# Editing a minibinder against a bacterial UPF0175 family protein

The target is a UPF0175 family protein from bacteria.

Target sequence: MVIKSEWEINQLIRAGLYSDPDAVLRSALNALFVLHPEQKLQMIIAAYRVGDISLGKAAELLGISSEEMKDQFRQAGVPVHLGPQSVEELKKEITAFESTDTDHL

Starting minibinder: SEERRARRNLRRLQLQLRKFVLEQVERRVAAAGGGLSEAEIRAYLQDLYQRAMDAAHDVFSADPLSPDIEDRLQAALEGLV

Structure prediction before any mutation:
């Protein structure tokens, strides 16, 4: 399996179709996501869950709006923290951070 | 330890982004002269807050121990407005 993929990548480069292995991989992944858009969505959801990407990056990678991304996360059961509900709640967060920020080297 | 320094940096960025969001929301409310509903203020606040959190995440992840990490976040935050 792995040996086949490396051999095929090398032959594509030898034939002049791609400049390097990364170009082959980018093209193959783009084709995969065209054929299976649900796999791209699942990849992005997984990356968001573990904190590898932000909500805004997730939306950008999928080419959808932030509102559409929030809907996708809700449908997948992924928690979305929208932030403070008001200016007053934001001020309370700031005060809390200021009162607990005392850890020094 | 580097872990303690990274945690301190993350807390500093968490505070910095919140102060930036507060400043921008207060500017928006003042500019509107009472023309924004609570729901409109909340929507603006929450949208900017999420984008600021994203910026802080990206800056921290790129170099958690950067000595100019606050300056890097500030530049990213200024790009949001």
């Amino acid at each position: 399996m792995v040996i086949k993929s490396e051999w095929e990548i090398n032959q594509l480069i030898r034939a002049g179709l791609y400049s390097d292995p990364d170009a082959v991989l980018r093209s193959a992944l783009n084709a995969l996501f065209v054929l299976h858009p649900e796999q791209k969505l699942q990849m992005i959801i997984a990356a968001y869950r573990v904190g590898d990407i932000s909500l805004g990056k997730a939306a950008e990678l999928l080419g959808i709006s932030s509102e559409e991304m929030k809907d996708q996360f809700r449908q997948a059961g992924v928690p979305v923290h929208l932030g403070p509900q008001s200016v007053e709640e934001l001020k309370k967060e700031i005060t809390a951070f200021e009162s607990t920020d005392t850890d020094h080297l | 330890s580097e872990e303690r320094r990274a945690r301190r940096n993350l807390r500093r960025l968490q505070l910095q982004l919140r102060k930036f969001v507060l400043e921008q929301v207060e500017r928006r409310v003042a500019a509107a002269g009472g023309g924004l509903s609570e729901a409109e203020i909340r929507a603006y606040l929450q949208d900017l807050y999420q984008r600021a959190m994203d910026a802080a995440h990206d800056v921290f992840s790129a170099d958690p121990l950067s000595p100019d990490i606050e300056d890097r976040l500030q530049a990213a935050l200024e790009g949001l407005v």

All structures and binding changes here are computed, not measured, and reflect how a model that predicts structures rates each variant's interface.

## Trial 1: R5V and L22E

Both edits fall in the binder's first helix, where Arg5 has no stable target contact and Leu22 rests against the target's Leu90, Lys91 and Ile94. Predicted binding is essentially unchanged, so the starting design remains the incumbent, the best design so far. Val5 is also free of contacts, while Glu22 keeps leucine's partners, perhaps because its carbon stem covers similar ground.

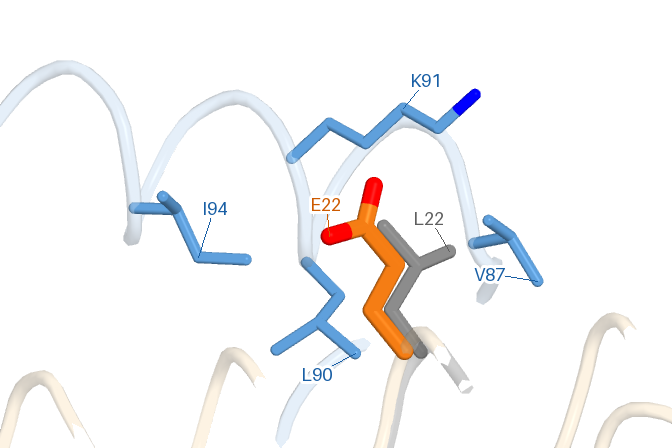
L22E beside the target's Val87, Leu90, Lys91 and Ile94, with the old side chain gray, the new one orange and target residues blue. Throughout, dashed lines are the polar contacts of just the one model drawn; the text counts only contacts that most of the models share.

## Trial 2: R11N and R18F

On the first helix, Arg11 hydrogen-bonds to the target's Thr100. Arg18 lies across the target's Leu90, Ile94 and Phe97 and forms a salt bridge with its Glu93. The pair is predicted to bind worse. Asn11 trades the hydrogen bond for contact with Phe97, and Phe18 keeps the hydrophobic partners but cannot pair with a charge. The lost polar links may outweigh the added packing.

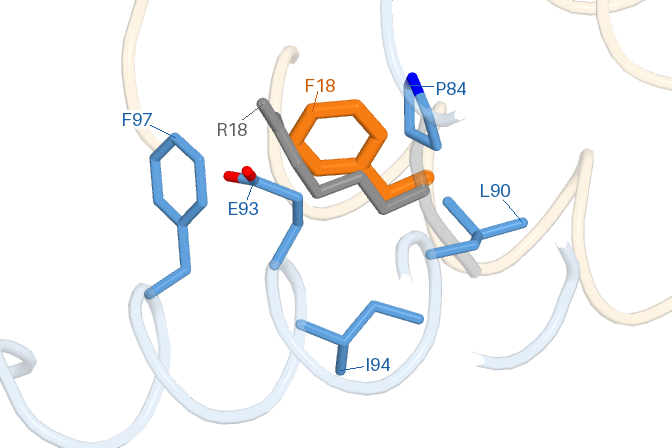
R18F with the target's Pro84, Leu90, Glu93, Ile94 and Phe97.

## Trial 3: R5F and R42Q

Arg5 makes no lasting contact, while Arg42, on the binder's second helix, leans on the target's Gln85. Computed binding holds steady, and neither edit is kept. Phe5 finds no partner and Gln42 hydrogen-bonds to Gln85, suggesting that a neutral polar side chain can serve beside this loop.

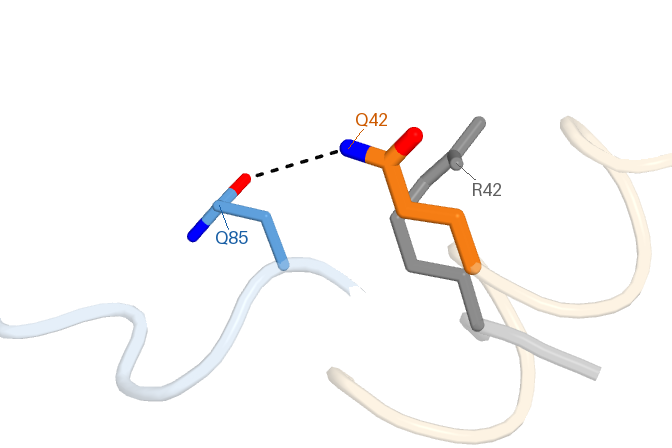
R42Q next to the target's Gln85.

## Trial 4: V25K and Q46L

Val25, on the first helix, only grazes the target's Val87. Gln46, on the second, touches the target's Leu82 and hydrogen-bonds to the backbone of Gly83 and Pro84. The predicted effect is negative. Leu46 still lies along the loop, but its side chain cannot form hydrogen bonds. Lys25 reaches Val87, while the binder's Glu26 loses its salt bridge to the target's Lys91. Either loss could be responsible.

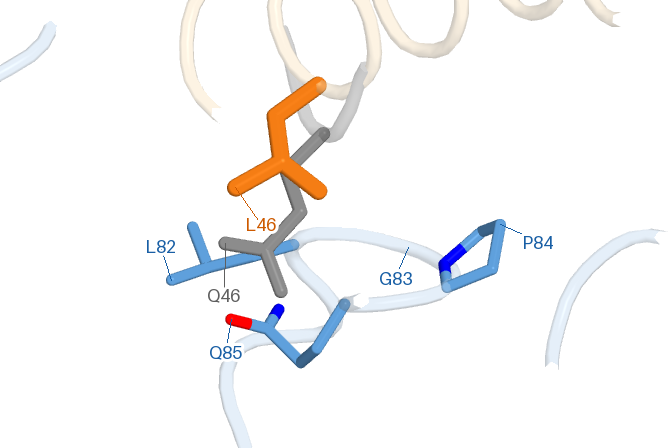
Q46L along the target's Leu82, Gly83, Pro84 and Gln85.

## Trial 5: H57W

His57, on the binder's second helix, has no consistent contact with the target. With tryptophan there, predicted affinity is higher, and this variant becomes the incumbent. Trp57 settles against the target's Asp52, Ile53 and Lys57, and the binder's Met53 now meets Ile53 too. The broad indole ring probably buries surface that histidine leaves uncovered.

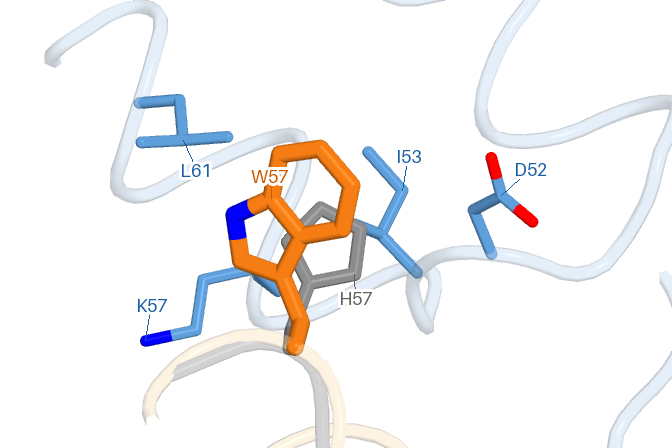
H57W with the target's Asp52, Ile53, Lys57 and Leu61, the old binder overlaid on the new pose.

## Trial 6: L10D and Q50R

Leu10, on the first helix, brushes the target's Asp52. Gln50, on the second, contacts the target's Leu82 and hydrogen-bonds to its backbone. Computed binding goes down. Asp10 puts a negative charge close to Asp52, and Arg50 leaves Leu82 for the target's Ser54. Repulsion and the missing backbone bond are both plausible causes.

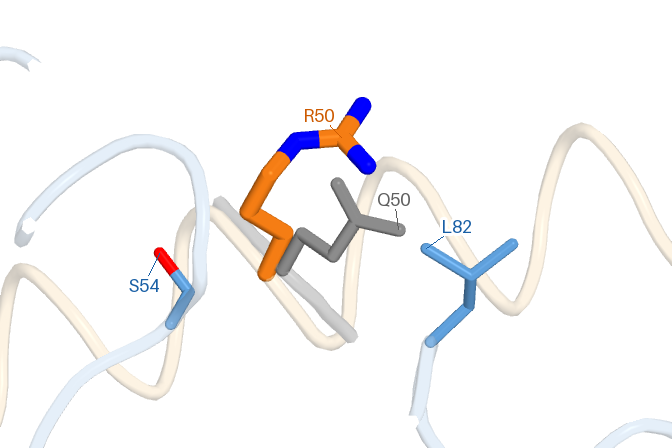
Q50R near the target's Ser54 and Leu82.

## Trial 7: K19D and R42E

Lys19, on the first helix, touches the target's Ile94 and forms a salt bridge with its Glu98. Arg42 rests on the target's Gln85 and now hydrogen-bonds to its backbone. These charge reversals are expected to hurt. Asp19 hardly reaches Ile94 and loses the salt bridge, while Glu42 stays on Gln85 without the backbone bond. Acidic side chains can replace neither link, which may explain the decline.

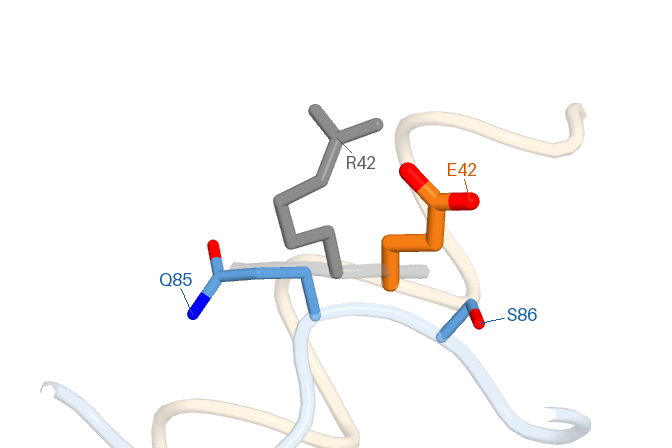
R42E beside the target's Gln85 and Ser86.

## Trial 8: R42L and L45W

Arg42 holds the target's Gln85, and one helical turn away Leu45 nestles among the target's Pro84, Ser86, Val87 and Leu90. Predicted affinity is much lower. Leu42 gives up the backbone hydrogen bond, and Trp45 contacts Gln85 in place of Val87. The binder's Gln46 also loses part of its hold on the loop. Tryptophan may be too bulky here, though the paired edit prevents a firm conclusion.

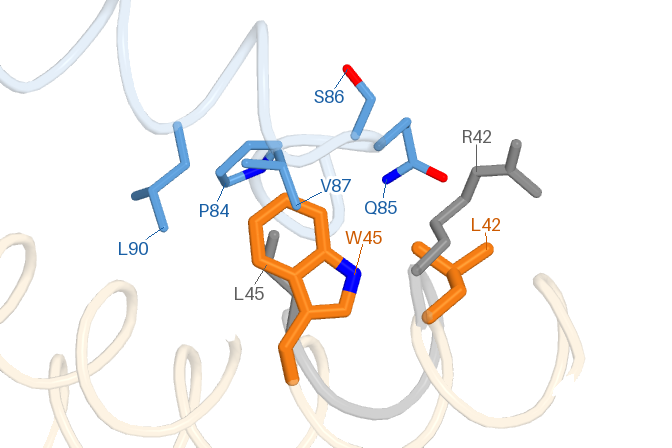
L45W and R42L with the target's Pro84, Gln85, Ser86, Val87 and Leu90.

## Trial 9: R42S and D54Q

Arg42 bonds to the target's Gln85 backbone. Asp54, further along the second helix, hydrogen-bonds to the target's Ser54 and touches its Lys57. The variant is predicted to bind worse. Both replacements keep their hydrogen bonds, but Ser42 no longer packs against Gln85, and the binder's Met53 and Trp57 slip off the target's Ile53. Removing a negative charge beside the target's lysine may also matter.

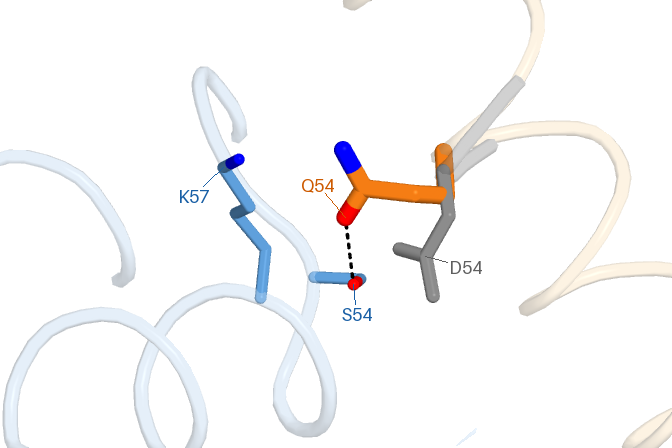
D54Q with the target's Ser54 and Lys57.

## Trial 10: Q14L and Q50D

Gln14, on the first helix, lies against the target's Phe97, and Gln50 bonds to the target's Leu82 backbone. Together, the edits have a negative predicted effect. Leu14 keeps the Phe97 contact, but Asp50 loses Leu82, and the binder's Gln46 loses its bonds to the loop backbone. Aspartate is shorter and lacks glutamine's amide donor, so it may be unable to anchor this loop.

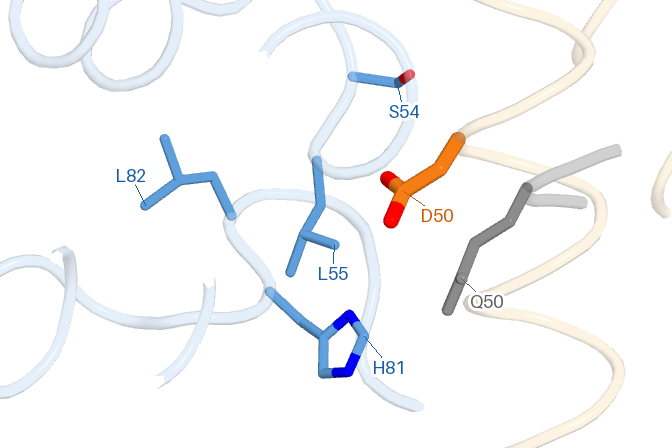
Q50D near the target's Ser54, Leu55, His81 and Leu82.

## Trial 11: E2D

Glu2, at the start of the first helix, has no regular target partner. Predicted affinity stays about level, and the incumbent stands. Asp2 preserves the charge and likewise sits away from the interface.

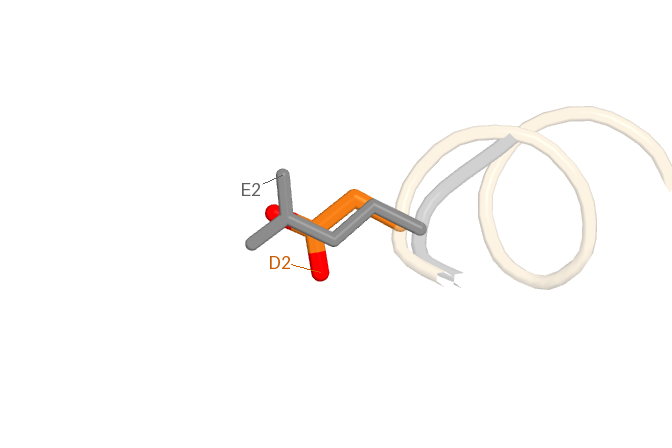
E2D, with no target residue near enough to be drawn.

## Trial 12: R4A and L17M

Arg4 and Leu17 both sit on the first helix without persistent target contacts. Computed binding goes up, and both edits are carried forward. Neither new residue engages the target, but the binder's Gln14 gains a hydrogen bond to the target's Asp52, Met53 touches that same aspartate, and Asp54 bonds to the target's Ser54 backbone. A subtle shift in how the helices sit could explain this, though neither edit can be credited alone.

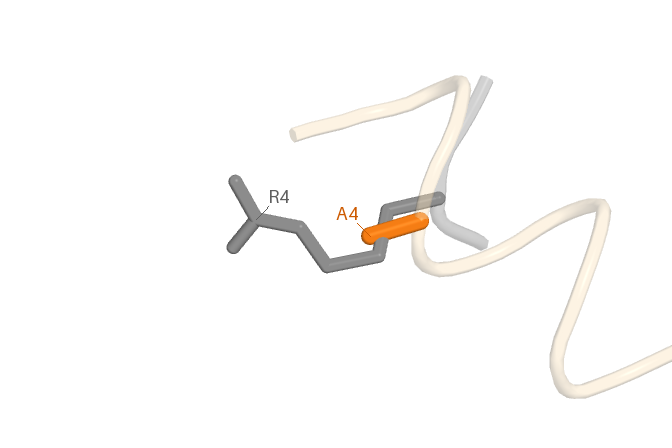
R4A, with no target residue within drawing range.

## Trial 13: L22T and Y49F

Leu22 covers the target's Leu90, Lys91 and Ile94. Tyr49, on the second helix, contacts the target's Gly83, Pro84, Leu90 and Glu93, hydrogen-bonding to the last. Predicted affinity is lower. Thr22 retains only Lys91, and Phe49, lacking the hydroxyl, loses Glu93. Since glutamate keeps the contacts at position 22 in trial 1, threonine's problem may be its short reach, but the lost hydrogen bond is an equally good suspect.

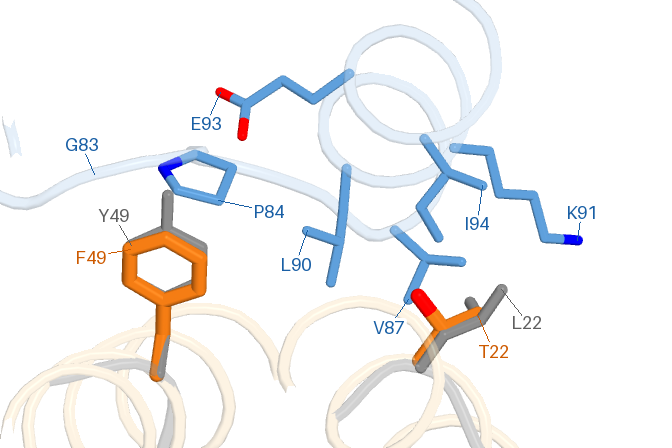
Y49F and L22T with the target's Gly83, Pro84, Leu90, Lys91, Glu93 and Ile94.

## Trial 14: N9T and F60H

Neither Asn9, on the first helix, nor Phe60, on the second, is in steady contact with the target. The predicted effect is positive, and the incumbent takes both edits. Thr9 and His60 also stay clear of the target, and the contacts offer no explanation for the gain.

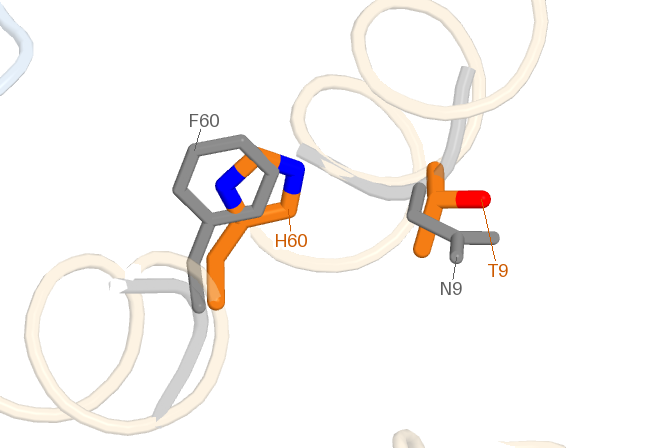
N9T and F60H, with no target residue close enough to show.

## Trial 15: W57I

The binder's Trp57 now spans the target's Asp52, Ile53, Lys57 and Leu61. The isoleucine variant is predicted to bind far worse. Ile57 touches only the target's Ile53 and Ser54. New hydrogen bonds appear nearby, but the binder's Gln14 loses its bond to Asp52 and Gln46 loosens from the target loop. Hydrophobicity alone seems insufficient, and the ring's breadth probably matters.

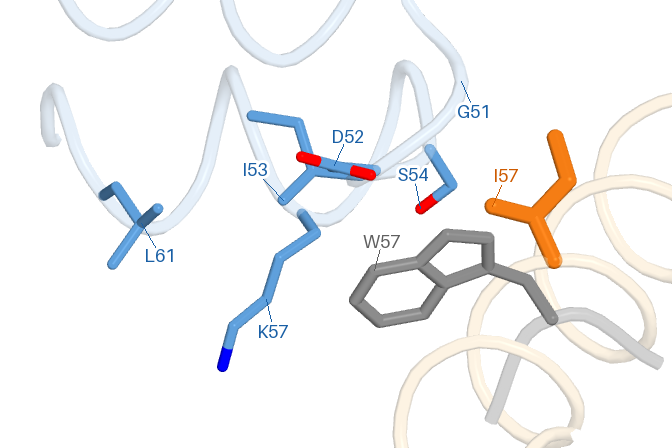
W57I with the target's Asp52, Ile53, Ser54, Lys57 and Leu61.

## Trial 16: R18K and W57A

Arg18 pairs with the target's Glu93 while covering Leu90, Ile94 and Phe97, and Trp57 covers the patch around the target's Ile53. Computed binding goes down sharply. Lys18 keeps the salt bridge but loses Leu90, while Ala57 has no stable contact at all. Given trial 15, removing the tryptophan is the likelier cause, although lysine's share is unknown.

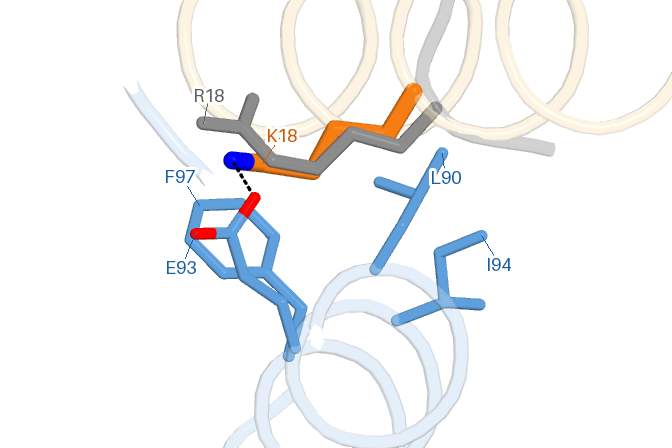
R18K with the target's Leu90, Glu93, Ile94 and Phe97.

## Trial 17: R12N and V25F

On the first helix, Arg12 has no settled partner and Val25 just skims the target's Val87. The edits make little difference to predicted binding and are dropped. Asn12 stays out of contact. Phe25 packs against Val87, but the binder's Leu45 loses that residue and Glu26 loses its salt bridge, so gains and losses may cancel.

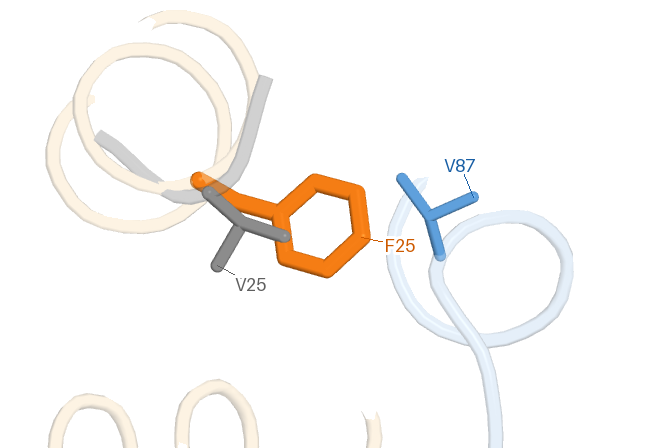
V25F beside the target's Val87.

## Trial 18: R42Y and L45K

Arg42 hydrogen-bonds to the target's Gln85, and Leu45 sits among the target's Pro84, Ser86, Val87 and Leu90. This pair is expected to hurt badly. The model cannot place the binder reliably, so no new contacts can be read. A charge in leucine's largely nonpolar niche is a plausible cause, but Tyr42 may contribute.

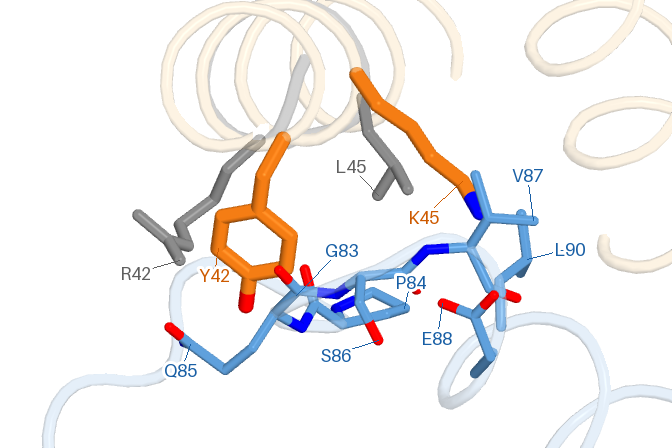
L45K and R42Y, with the variant overlaid on the earlier design's pose beside the target's Pro84, Gln85, Ser86, Val87 and Leu90.

## Trial 19: R11Y

In the incumbent, Arg11 makes only glancing contact with the target's Phe97 and Thr100. Computed binding scarcely moves, and the edit is not kept. Tyr11 lies against the target's Phe97, Thr100, Thr102 and Leu105 and hydrogen-bonds to Thr100. The target's tail may be too flexible for these contacts to add much.

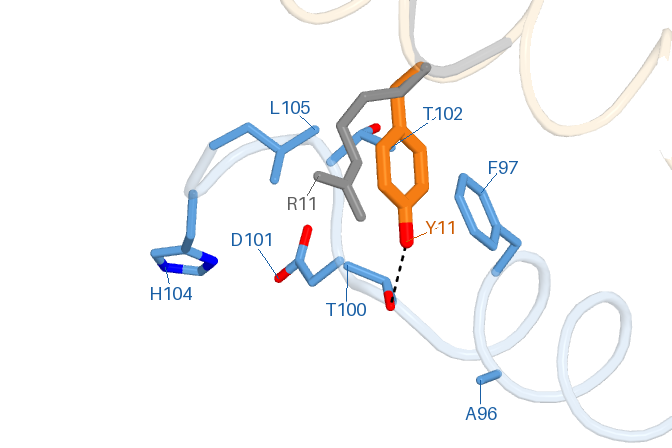
R11Y with the target's Phe97, Thr100, Thr102 and Leu105.

## The final design

The best design is the one from trial 14, carrying R4A, N9T, L17M, H57W and F60H. It is predicted to bind far better than the start, with a confidently modelled interface.

Final sequence: SEEARARRTLRRLQLQMRKFVLEQVERRVAAAGGGLSEAEIRAYLQDLYQRAMDAAWDVHSADPLSPDIEDRLQAALEGLV

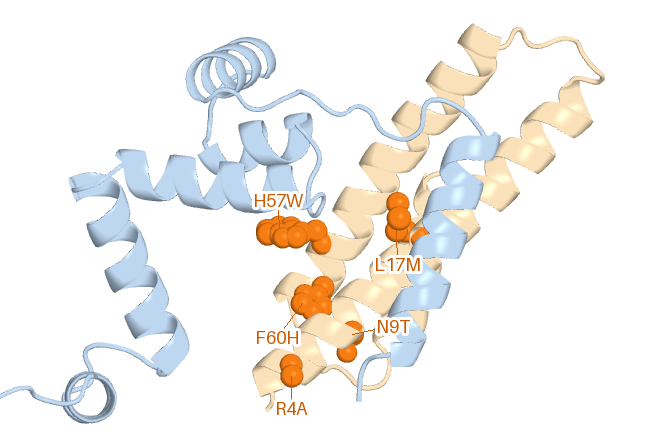
The final complex, with the target pale blue, the binder pale orange and side chains that differ from the start as orange spheres.

## What this target wants

The predictions most clearly favor a broad aromatic side chain at binder position 57, covering the target's Asp52, Ile53, Lys57 and Leu61. Tryptophan outperforms both histidine and isoleucine in single edits. Nearby, the binder's Met53 adds packing, while Asp54 bonds to the target's Ser54 and Asp58 pairs with its Lys57.

Elsewhere, the evidence comes mostly from paired edits. Along the target helix bearing Leu90, Ile94 and Phe97, the favored design packs with Leu15, Val21 and Leu22. Its long, positive Arg18 and Lys19 add further packing and pair with the target's Glu93 and Glu98, while its Tyr49 offers Glu93 a hydroxyl.

At the target loop from Leu82 to Ser86, the predictions favor leucine at binder position 45, flanked by hydrogen-bond donors: glutamines at 46 and 50, and arginine or glutamine at 42.

They argue against smaller side chains at binder position 57 and, more tentatively, against bulk or charge at 45, acids at 10 and 19, and removing the donors along the loop. Extra contacts at 11 or 25 bring no clear predicted gain, whereas some edits outside the interface do, for reasons that remain uncertain.